Reading a charged helix-binding site: sixteen variants of a minibinder against a DUF2384 domain

The residue that stands out on this patch of the target is an arginine, exposed on a helix, with a second arginine nearby and an aspartate on the other side of the site. The target is a DUF2384 domain-containing protein from an Acidiferrobacteraceae bacterium, and the binder is an 81-residue minibinder. Every structure and every outcome below was computed by a prediction model; none has been tested at the bench.

Target sequence: MHYISVESCRSPEQLTRAVLQVSEMLGMYRAELARVLGLQCGDIGTLLNDKQYLKPDTEAWQQARSFIDFYQILYKRMDGKEPEICHWLRSDNADLKGVPLLLMVDDGQLPRVRQYLLKQTRSSQ
Starting binder sequence: NPKMSKREERLLDIFIELVHDVSENGTPEERRAFVRRYLKENPEVRAIAEKHPGQLYEKLKQDGFSEEQAKEAKADILRAL

The two are predicted to dock like this:
Amino acid sequence: MHYISVESCRSPEQLTRAVLQVSEMLGMYRAELARVLGLQCGDIGTLLNDKQYLKPDTEAWQQARSFIDFYQILYKRMDGKEPEICHWLRSDNADLKGVPLLLMVDDGQLPRVRQYLLKQTRSSQ
Amino acid sequence: NPKMSKREERLLDIFIELVHDVSENGTPEERRAFVRRYLKENPEVRAIAEKHPGQLYEKLKQDGFSEEQAKEAKADILRAL
Repeated sequence: MHYISVESCRSPEQLTRAVLQVSEMLGMYRAELARVLGLQCGDIGTLLNDKQYLKPDTEAWQQARSFIDFYQILYKRMDGKEPEICHWLRSDNADLKGVPLLLMVDDGQLPRVRQYLLKQTRSSQ
Repeated sequence: NPKMSKREERLLDIFIELVHDVSENGTPEERRAFVRRYLKENPEVRAIAEKHPGQLYEKLKQDGFSEEQAKEAKADILRAL
């Protein structure tokens, strides 16, 4: 699993490739990524085929940057360990009262999950 | 659609994504075989498709099927229910 910084994603192409790479590393379905970005499933297909890129000043752009930022925090929290990252995303979390991945996909709660993780990161592993 | 829960939409969307992948990489007969097996092995998804058959065409189109291919894939799904 690779570290990716949202600060290295300055162009539409760079951001699009980064968000697709993060989604793949996390084992997400296209349908799940689409919901995180506020896009349709078919839109993910056009990004995968390089037919278009994410566009600045759109909801999808802001969500993609927030999603990569969330990934950076989770990556640092789990020391880049893929099994721990993937397990945490898919395990019921008593503090969040749900499964972190599904809270982001089904309930649009990326900001809440991110904030929760930031509080844990300050506690030092 | 207000009747379909977020969970049901996610499960159906994932099934549609897999049908699309098979359709891109195989024959119509391979798609039919996949659909039959998947619905047999995933009765929850079968139940969702049975409850919301009117969603199938639109979700197939949203996932990138052409109009004709969406109609064919919808027919294959309905036949397998």

The standout arginine is R35 of the target. Its neighbor is the target's R30, and the aspartate is the target's D106. Y29, A31, C41, G42 and L102 fill in the rest of the surface. In the starting model, helix 1 of the binder did most of the work. Binder E9 and D13 formed salt bridges with target R35, while E17 and D21 did so with target R30. E17 also packed against Y29 and R30, and its side chain hydrogen-bonded to the backbone of R30 and A31. Binder R10 packed on L102 and D106 and made a salt bridge with D106. I14 sat against Y29. Away from that helix, Q62 in helix 4 paired backbone to backbone with target G42. Below, "the parent" is the best design so far, and each variant is compared with it.

1. The first variant carried two substitutions in helix 1, D13->E and E17->N. In the parent, D13 held a salt bridge with target R35, and E17 combined its salt bridge to R30 with packing on Y29 and side-chain hydrogen bonds to the backbone of R30 and A31. The pair was strongly disfavored by the calculation, so the parent stayed. The model did not place the variant reliably, so no new contacts can be read. One likely factor is that asparagine has no charge to offer R30, though the two substitutions were not separated.

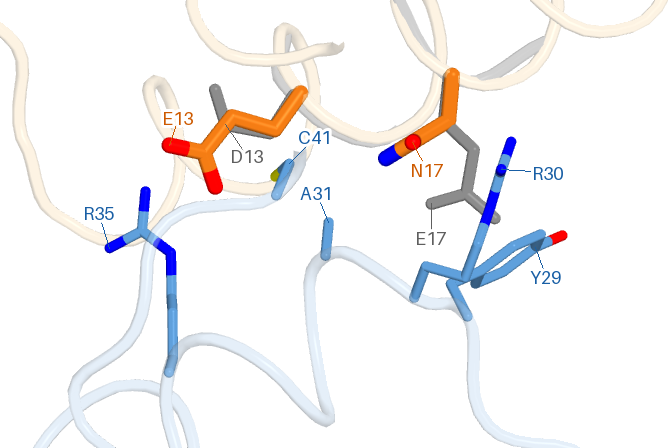
D13->E and E17->N laid onto the earlier design's pose, with the old side chains in gray, the new ones in orange and target residues Y29, R30, A31, R35 and C41 in blue. Throughout, dashed lines are the polar contacts of just the one model drawn; the text goes by what most predictions agree on, which may be fewer bonds.

2. Next came E9->D with E17->Q. E9 had a salt bridge with target R35, and E17 had the same set of contacts with Y29, R30 and A31 as before. The predicted effect was negative, clearly so but less severe than for the first variant, and the parent was kept. Again the predicted placement was too uncertain to list contacts. Glutamine is close to glutamate in size but neutral, so the loss of charge facing R30 may have contributed; the shorter acid at position 9 may have mattered too.

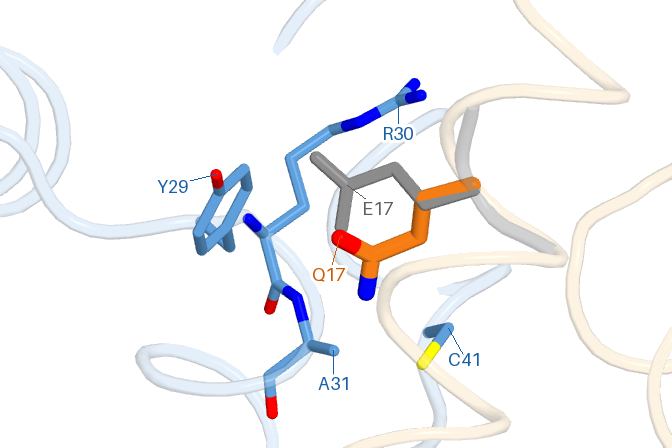
E17->Q laid onto the earlier design's pose, with target residues Y29, R30, A31 and C41 drawn.

3. This variant joined I14->F to E17->I. I14 packed on target Y29, and E17 was still the residue that bridged to R30 and bonded to the backbone of R30 and A31. The combination was predicted to be strongly deleterious and was dropped. No dependable interface came out of the model. Isoleucine can neither pair with an arginine nor hydrogen-bond through its side chain, which probably hurt at position 17, but the share due to phenylalanine at 14 is unknown.

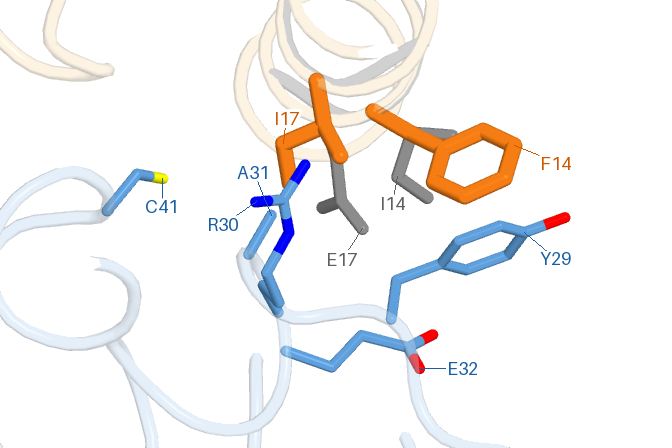
I14->F and E17->I laid onto the earlier design's pose, with target residues Y29, R30, A31, E32 and C41 drawn.

4. Here the substitutions moved away from helix 1: Q62->F in helix 4 and K71->R in helix 5. Q62 made a backbone-to-backbone hydrogen bond with target G42, while K71 had no lasting contact with the target. This variant was strongly favored by the calculation and became the new parent, so F62 and R71 were carried forward. F62 only grazed G42 in the new model, and R71 still touched nothing on the target. Elsewhere, R10 gained packing on target R35 and E9 lost its salt bridge with that residue. These changes are too modest to account for so large a gain, and the two substitutions cannot be told apart.

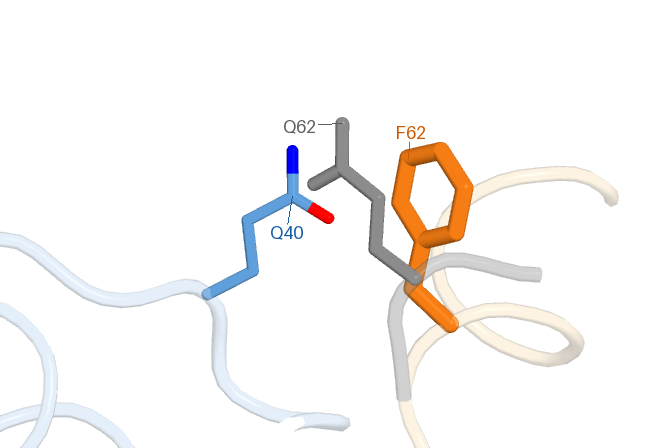
Q62->F, with target residue Q40 drawn.

5. Four helix 1 substitutions were made together: R7->K, R10->N, D13->S and I14->H. R7 came only marginally near target D106. R10 packed on R35 and D106 and held a salt bridge with D106, D13 had its salt bridge with R35 and packed on C41, and I14 rested on Y29. The predicted effect was strongly negative, and the parent was unchanged. The new side chains had no trustworthy placement. N10 and S13 are both neutral, so a plausible reason is that two charge pairings, with D106 and R35, were given up at once.

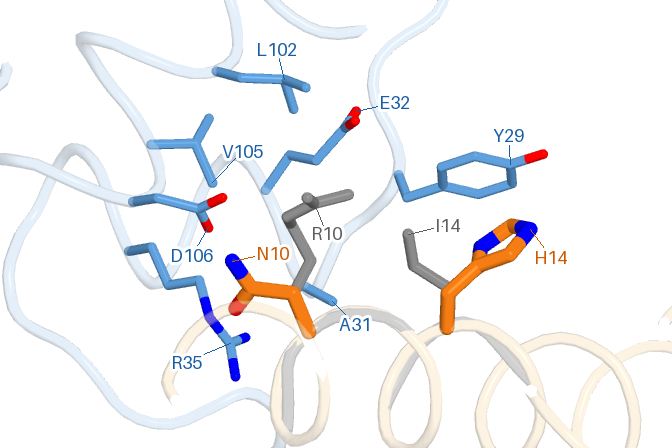
R10->N and I14->H laid onto the earlier design's pose, with target residues Y29, A31, E32, R35, L102, V105 and D106 drawn.

6. K6->Y and F62->W followed. In the parent, K6 made slight contact with target D106, and F62 made slight contact with G42. The calculation strongly disfavored the pair, which was not kept. Unusually for a losing variant, its contacts could be read: Y6 now packed on target R35 and D106, and W62 stayed at the fringe of G42. On paper that is more contact than before, so the contacts do not explain the drop. It is a useful reminder that added packing is not the same as a better predicted complex.

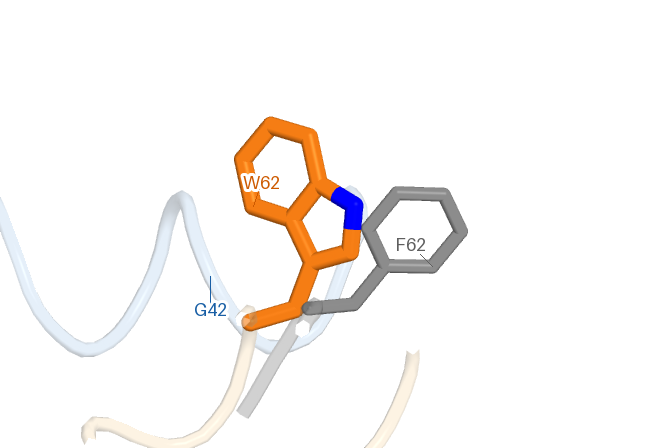
F62->W, with target residue G42 drawn.

7. The seventh variant combined R10->H and I14->A. R10 packed on target R35 and D106 and formed the salt bridge with D106; I14 packed on Y29. This was predicted to be far worse than the parent, which remained in place. The model gave no firm interface. Histidine is smaller than arginine and mostly uncharged near neutral pH, and alanine offers little surface to Y29, so either change could have weakened the helix's hold.

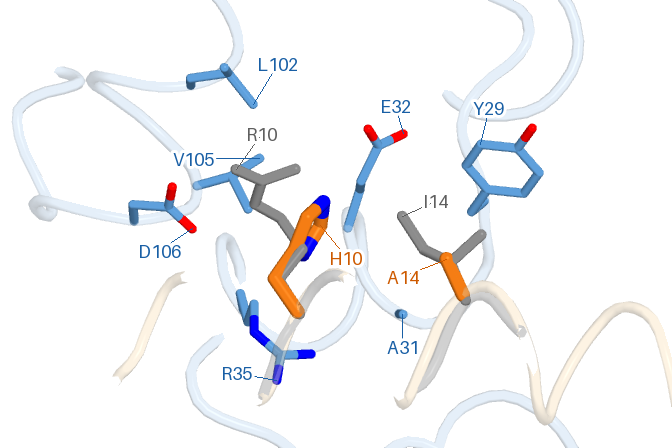
R10->H and I14->A laid onto the earlier design's pose, with target residues Y29, A31, E32, R35, L102, V105 and D106 drawn.

8. Another set of four: E9->Y, R10->Q, I14->M and F62->Y. E9 by this point was only brushing target R35, R10 had its packing and salt bridge at D106, I14 sat on Y29, and F62 lay at the edge of G42. The whole set was strongly disfavored, and none of it was carried forward. The pose was again unreliable. Q10 has no charge to pair with D106, which may be part of the answer, but with four substitutions at once this variant says little about Y62 in particular.

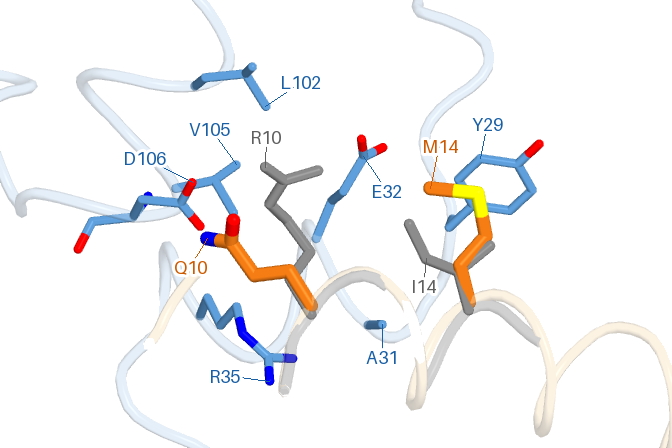
R10->Q and I14->M laid onto the earlier design's pose, with target residues Y29, A31, E32, R35, L102, V105 and D106 drawn.

9. K6->Y returned, this time with R10->E. K6 had its slight contact with target D106, and R10 its packing on R35 and D106 plus the salt bridge. The predicted effect was negative by a wide margin, and the parent stood. No contacts could be assigned with confidence. Glutamate at position 10 would put a negative charge where the parent had met an aspartate with a positive one, so repulsion is a reasonable inference.

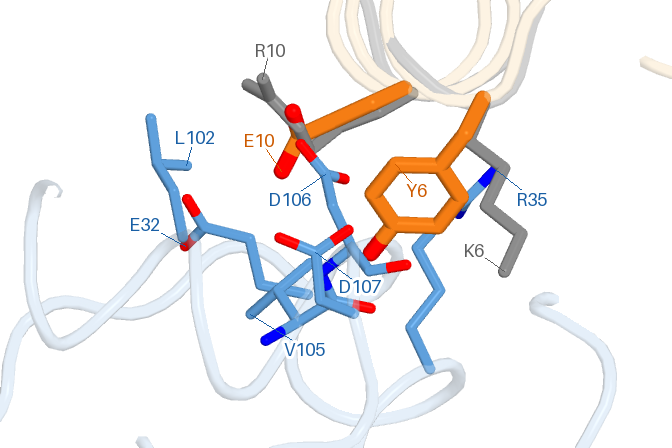
K6->Y and R10->E laid onto the earlier design's pose, with target residues E32, R35, L102, V105, D106 and D107 drawn.

10. R10->S was paired with I14->Y. The old residues were the D106 salt-bridge partner, which also packed on R35, and the isoleucine against Y29. This variant was predicted to be strongly deleterious and was discarded, with no settled placement to inspect. Serine is short and neutral, so it could replace neither the reach nor the charge of R10. What tyrosine did at position 14 cannot be separated out.

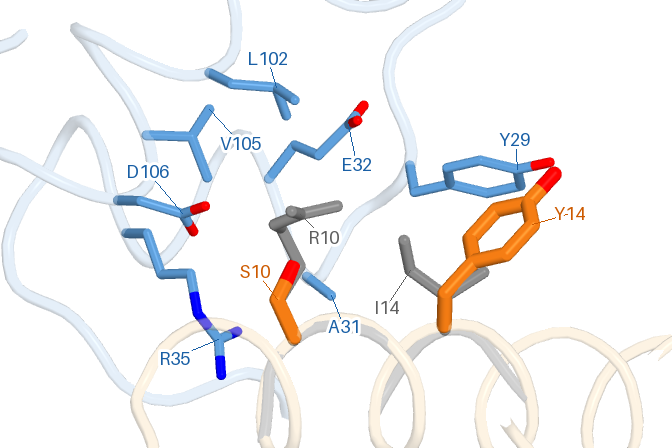
R10->S and I14->Y laid onto the earlier design's pose, with target residues Y29, A31, E32, R35, L102, V105 and D106 drawn.

11. Four substitutions largely outside helix 1 came next: E30->D, K59->R, F62->Y and Q69->E. Only F62 had touched the target at all, grazing G42; binder E30, K59 and Q69 had no stable contact. The combination was favored by the calculation, a clear gain, and all four substitutions passed into the new parent. Y62 now shared a backbone-to-backbone hydrogen bond with target G42. E9 gained a hydrogen bond from its backbone to R35, and D13 added packing on R35. R59 came close to R35 with the same charge, which looks unhelpful by itself but was evidently tolerated in the prediction. The recovered contacts near G42 and R35 may explain part of the gain, though no single substitution can claim it.

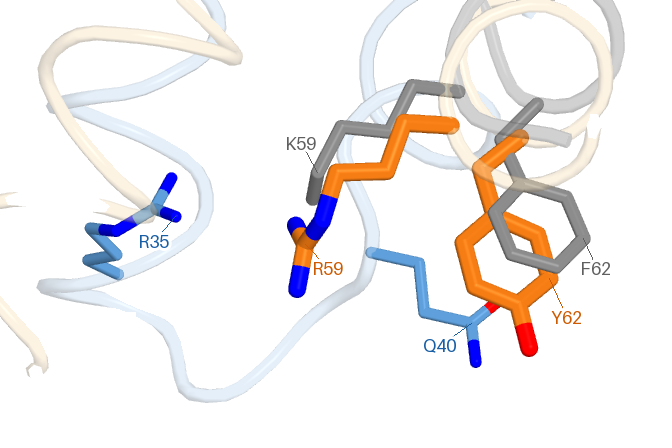
K59->R and F62->Y, with target residues R35 and Q40 drawn.

12. E9->R and D13->E were tried together. E9 had its backbone hydrogen bond to target R35, and D13 its salt bridge with R35 and packing on R35 and C41. The result was strongly disfavored, and the parent was retained. The interface could not be modelled with confidence. R9 would bring a positive charge toward an arginine, which is a likely problem; E13 kept the acid but was one carbon longer.

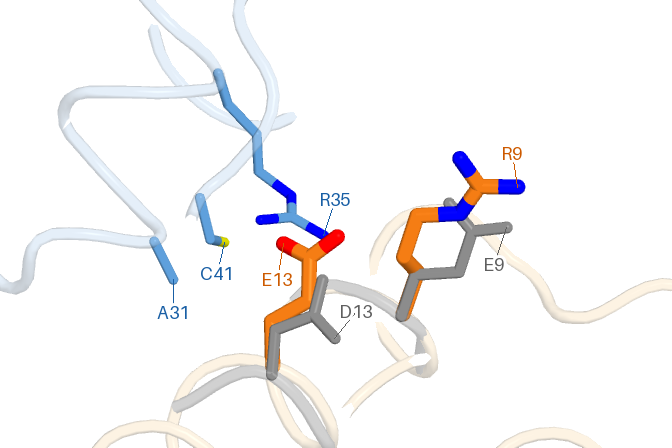
E9->R and D13->E laid onto the earlier design's pose, with target residues A31, R35 and C41 drawn.

13. This one held L18->Q and Y62->E. L18 was in marginal contact with target Y29, and Y62 made the backbone-to-backbone hydrogen bond with G42. The pair was predicted to be beneficial, a clear step up, and Q18 and E62 joined the parent. Q18 still made only marginal contact with Y29, and E62 kept the backbone bond to G42. K6 gained a side-chain hydrogen bond to the backbone of D106, and the backbone of E17 gained one to R30, while E17 lost its salt bridge with R30. Because the bond at position 62 runs through the backbone, it may be fairly indifferent to the side chain there; the rest of the gain is not clearly explained.

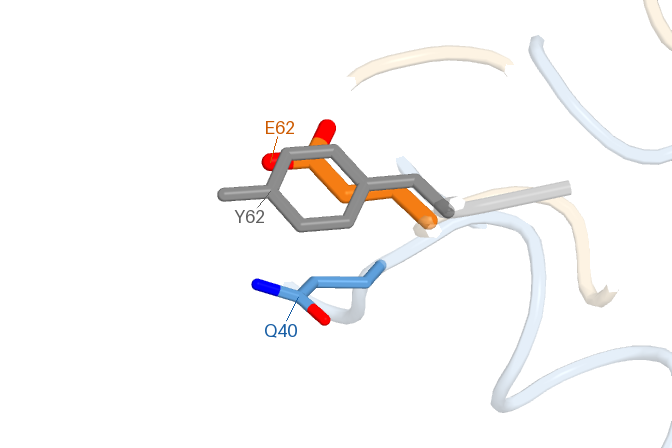
Y62->E, with target residue Q40 drawn.

14. Four helix 1 substitutions were combined: E9->K, R10->L, D13->Y and I14->Y. E9 had a backbone hydrogen bond to target R35, R10 packed on R35, L102 and D106 and bridged to D106, D13 bridged to R35 and packed on C41, and I14 packed on Y29. The predicted effect was strongly negative, and the parent was untouched. No reliable pose emerged. The set removed both the positive partner of D106 and the negative partner of R35, which probably counted heavily.

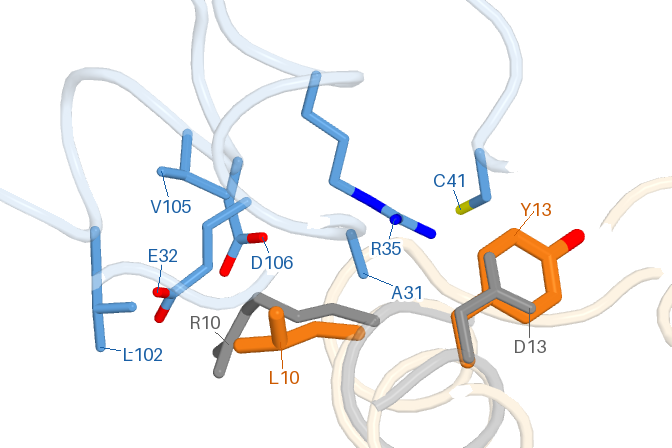
R10->L and D13->Y laid onto the earlier design's pose, with target residues A31, E32, R35, C41, L102, V105 and D106 drawn.

15. I14->M and E17->V made up this variant. I14 packed on target Y29; E17 packed on Y29 and R30, with a backbone hydrogen bond to R30 and side-chain hydrogen bonds to the backbone of R30 and A31. It was predicted to be much worse than the parent and was not adopted. Its contacts were too uncertain to interpret. Valine's side chain cannot hydrogen-bond, so the links to the backbone of R30 and A31 would have been lost.

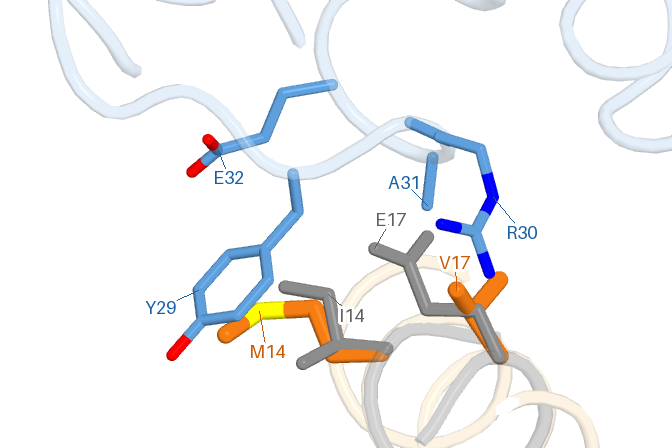
I14->M and E17->V laid onto the earlier design's pose, with target residues Y29, R30, A31 and E32 drawn.

16. The last variant had E17->T and Q18->R. E17 had the same contacts as in the previous paragraph, and Q18 was in marginal contact with target Y29. The calculation strongly disfavored it, and the parent held. The new residues had no dependable placement. Threonine is polar but shorter than glutamate and uncharged, and R18 added positive charge in a region that already contains target R30; either may have contributed.

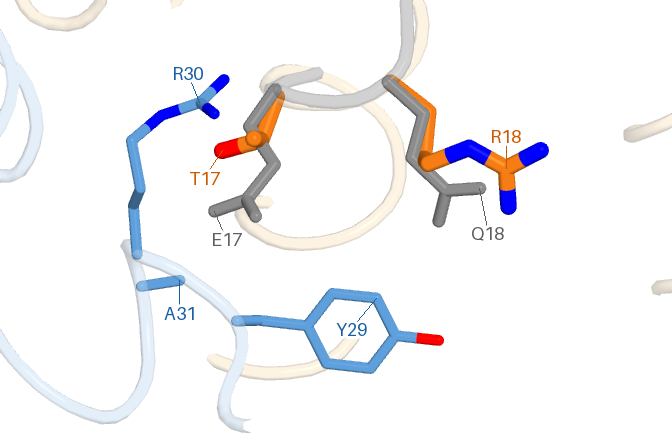
E17->T and Q18->R laid onto the earlier design's pose, with target residues Y29, R30 and A31 drawn.

The best design overall was therefore the variant from paragraph 13, predicted to be far better than the starting binder. It differs from the start by L18->Q, E30->D, K59->R, Q62->E, Q69->E and K71->R.

Final binder sequence: NPKMSKREERLLDIFIEQVHDVSENGTPEDRRAFVRRYLKENPEVRAIAEKHPGQLYERLKEDGFSEEEAREAKADILRAL

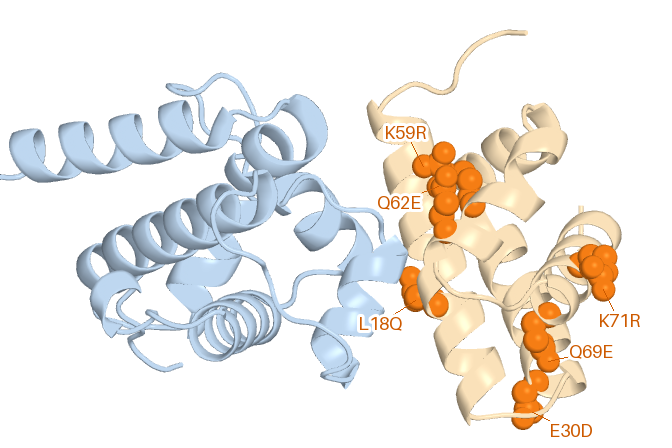
The whole final complex, with the target in pale blue, the binder in pale orange and the side chains that differ from the start shown as orange spheres.

What does this target want from a binder? The predictions favor a first helix whose charges complement the site. Position 10 wants a long, positive side chain to meet target D106: asparagine, histidine, glutamine, glutamate, serine and leucine all appeared in variants that lost badly. Position 13 wants an acid for R35, apparently the short one, since both variants with glutamate there failed, as did those with serine and tyrosine. Position 17 wants glutamate. Asparagine, glutamine, isoleucine, valine and threonine all lost, and its hydrogen bonds to the backbone of R30 and A31 persisted in the best design even after its salt bridge was gone. Position 14 is best left as isoleucine against Y29, and position 9 as glutamate near R35, where added positive charge looks especially risky. All of these losses came from combined substitutions, so each position's own share remains uncertain.

Position 62, beside G42, was more forgiving: phenylalanine, tyrosine and glutamate each appeared in an improved variant, although tryptophan appeared only in a losing one. Lysine at position 6 is worth keeping, as both variants with tyrosine there lost. D21, which pairs with R30, was never changed, so its importance is untested. The gains came with substitutions at the edge of the interface or outside it, so the predictions favor holding the helix 1 contacts fixed and exploring around them.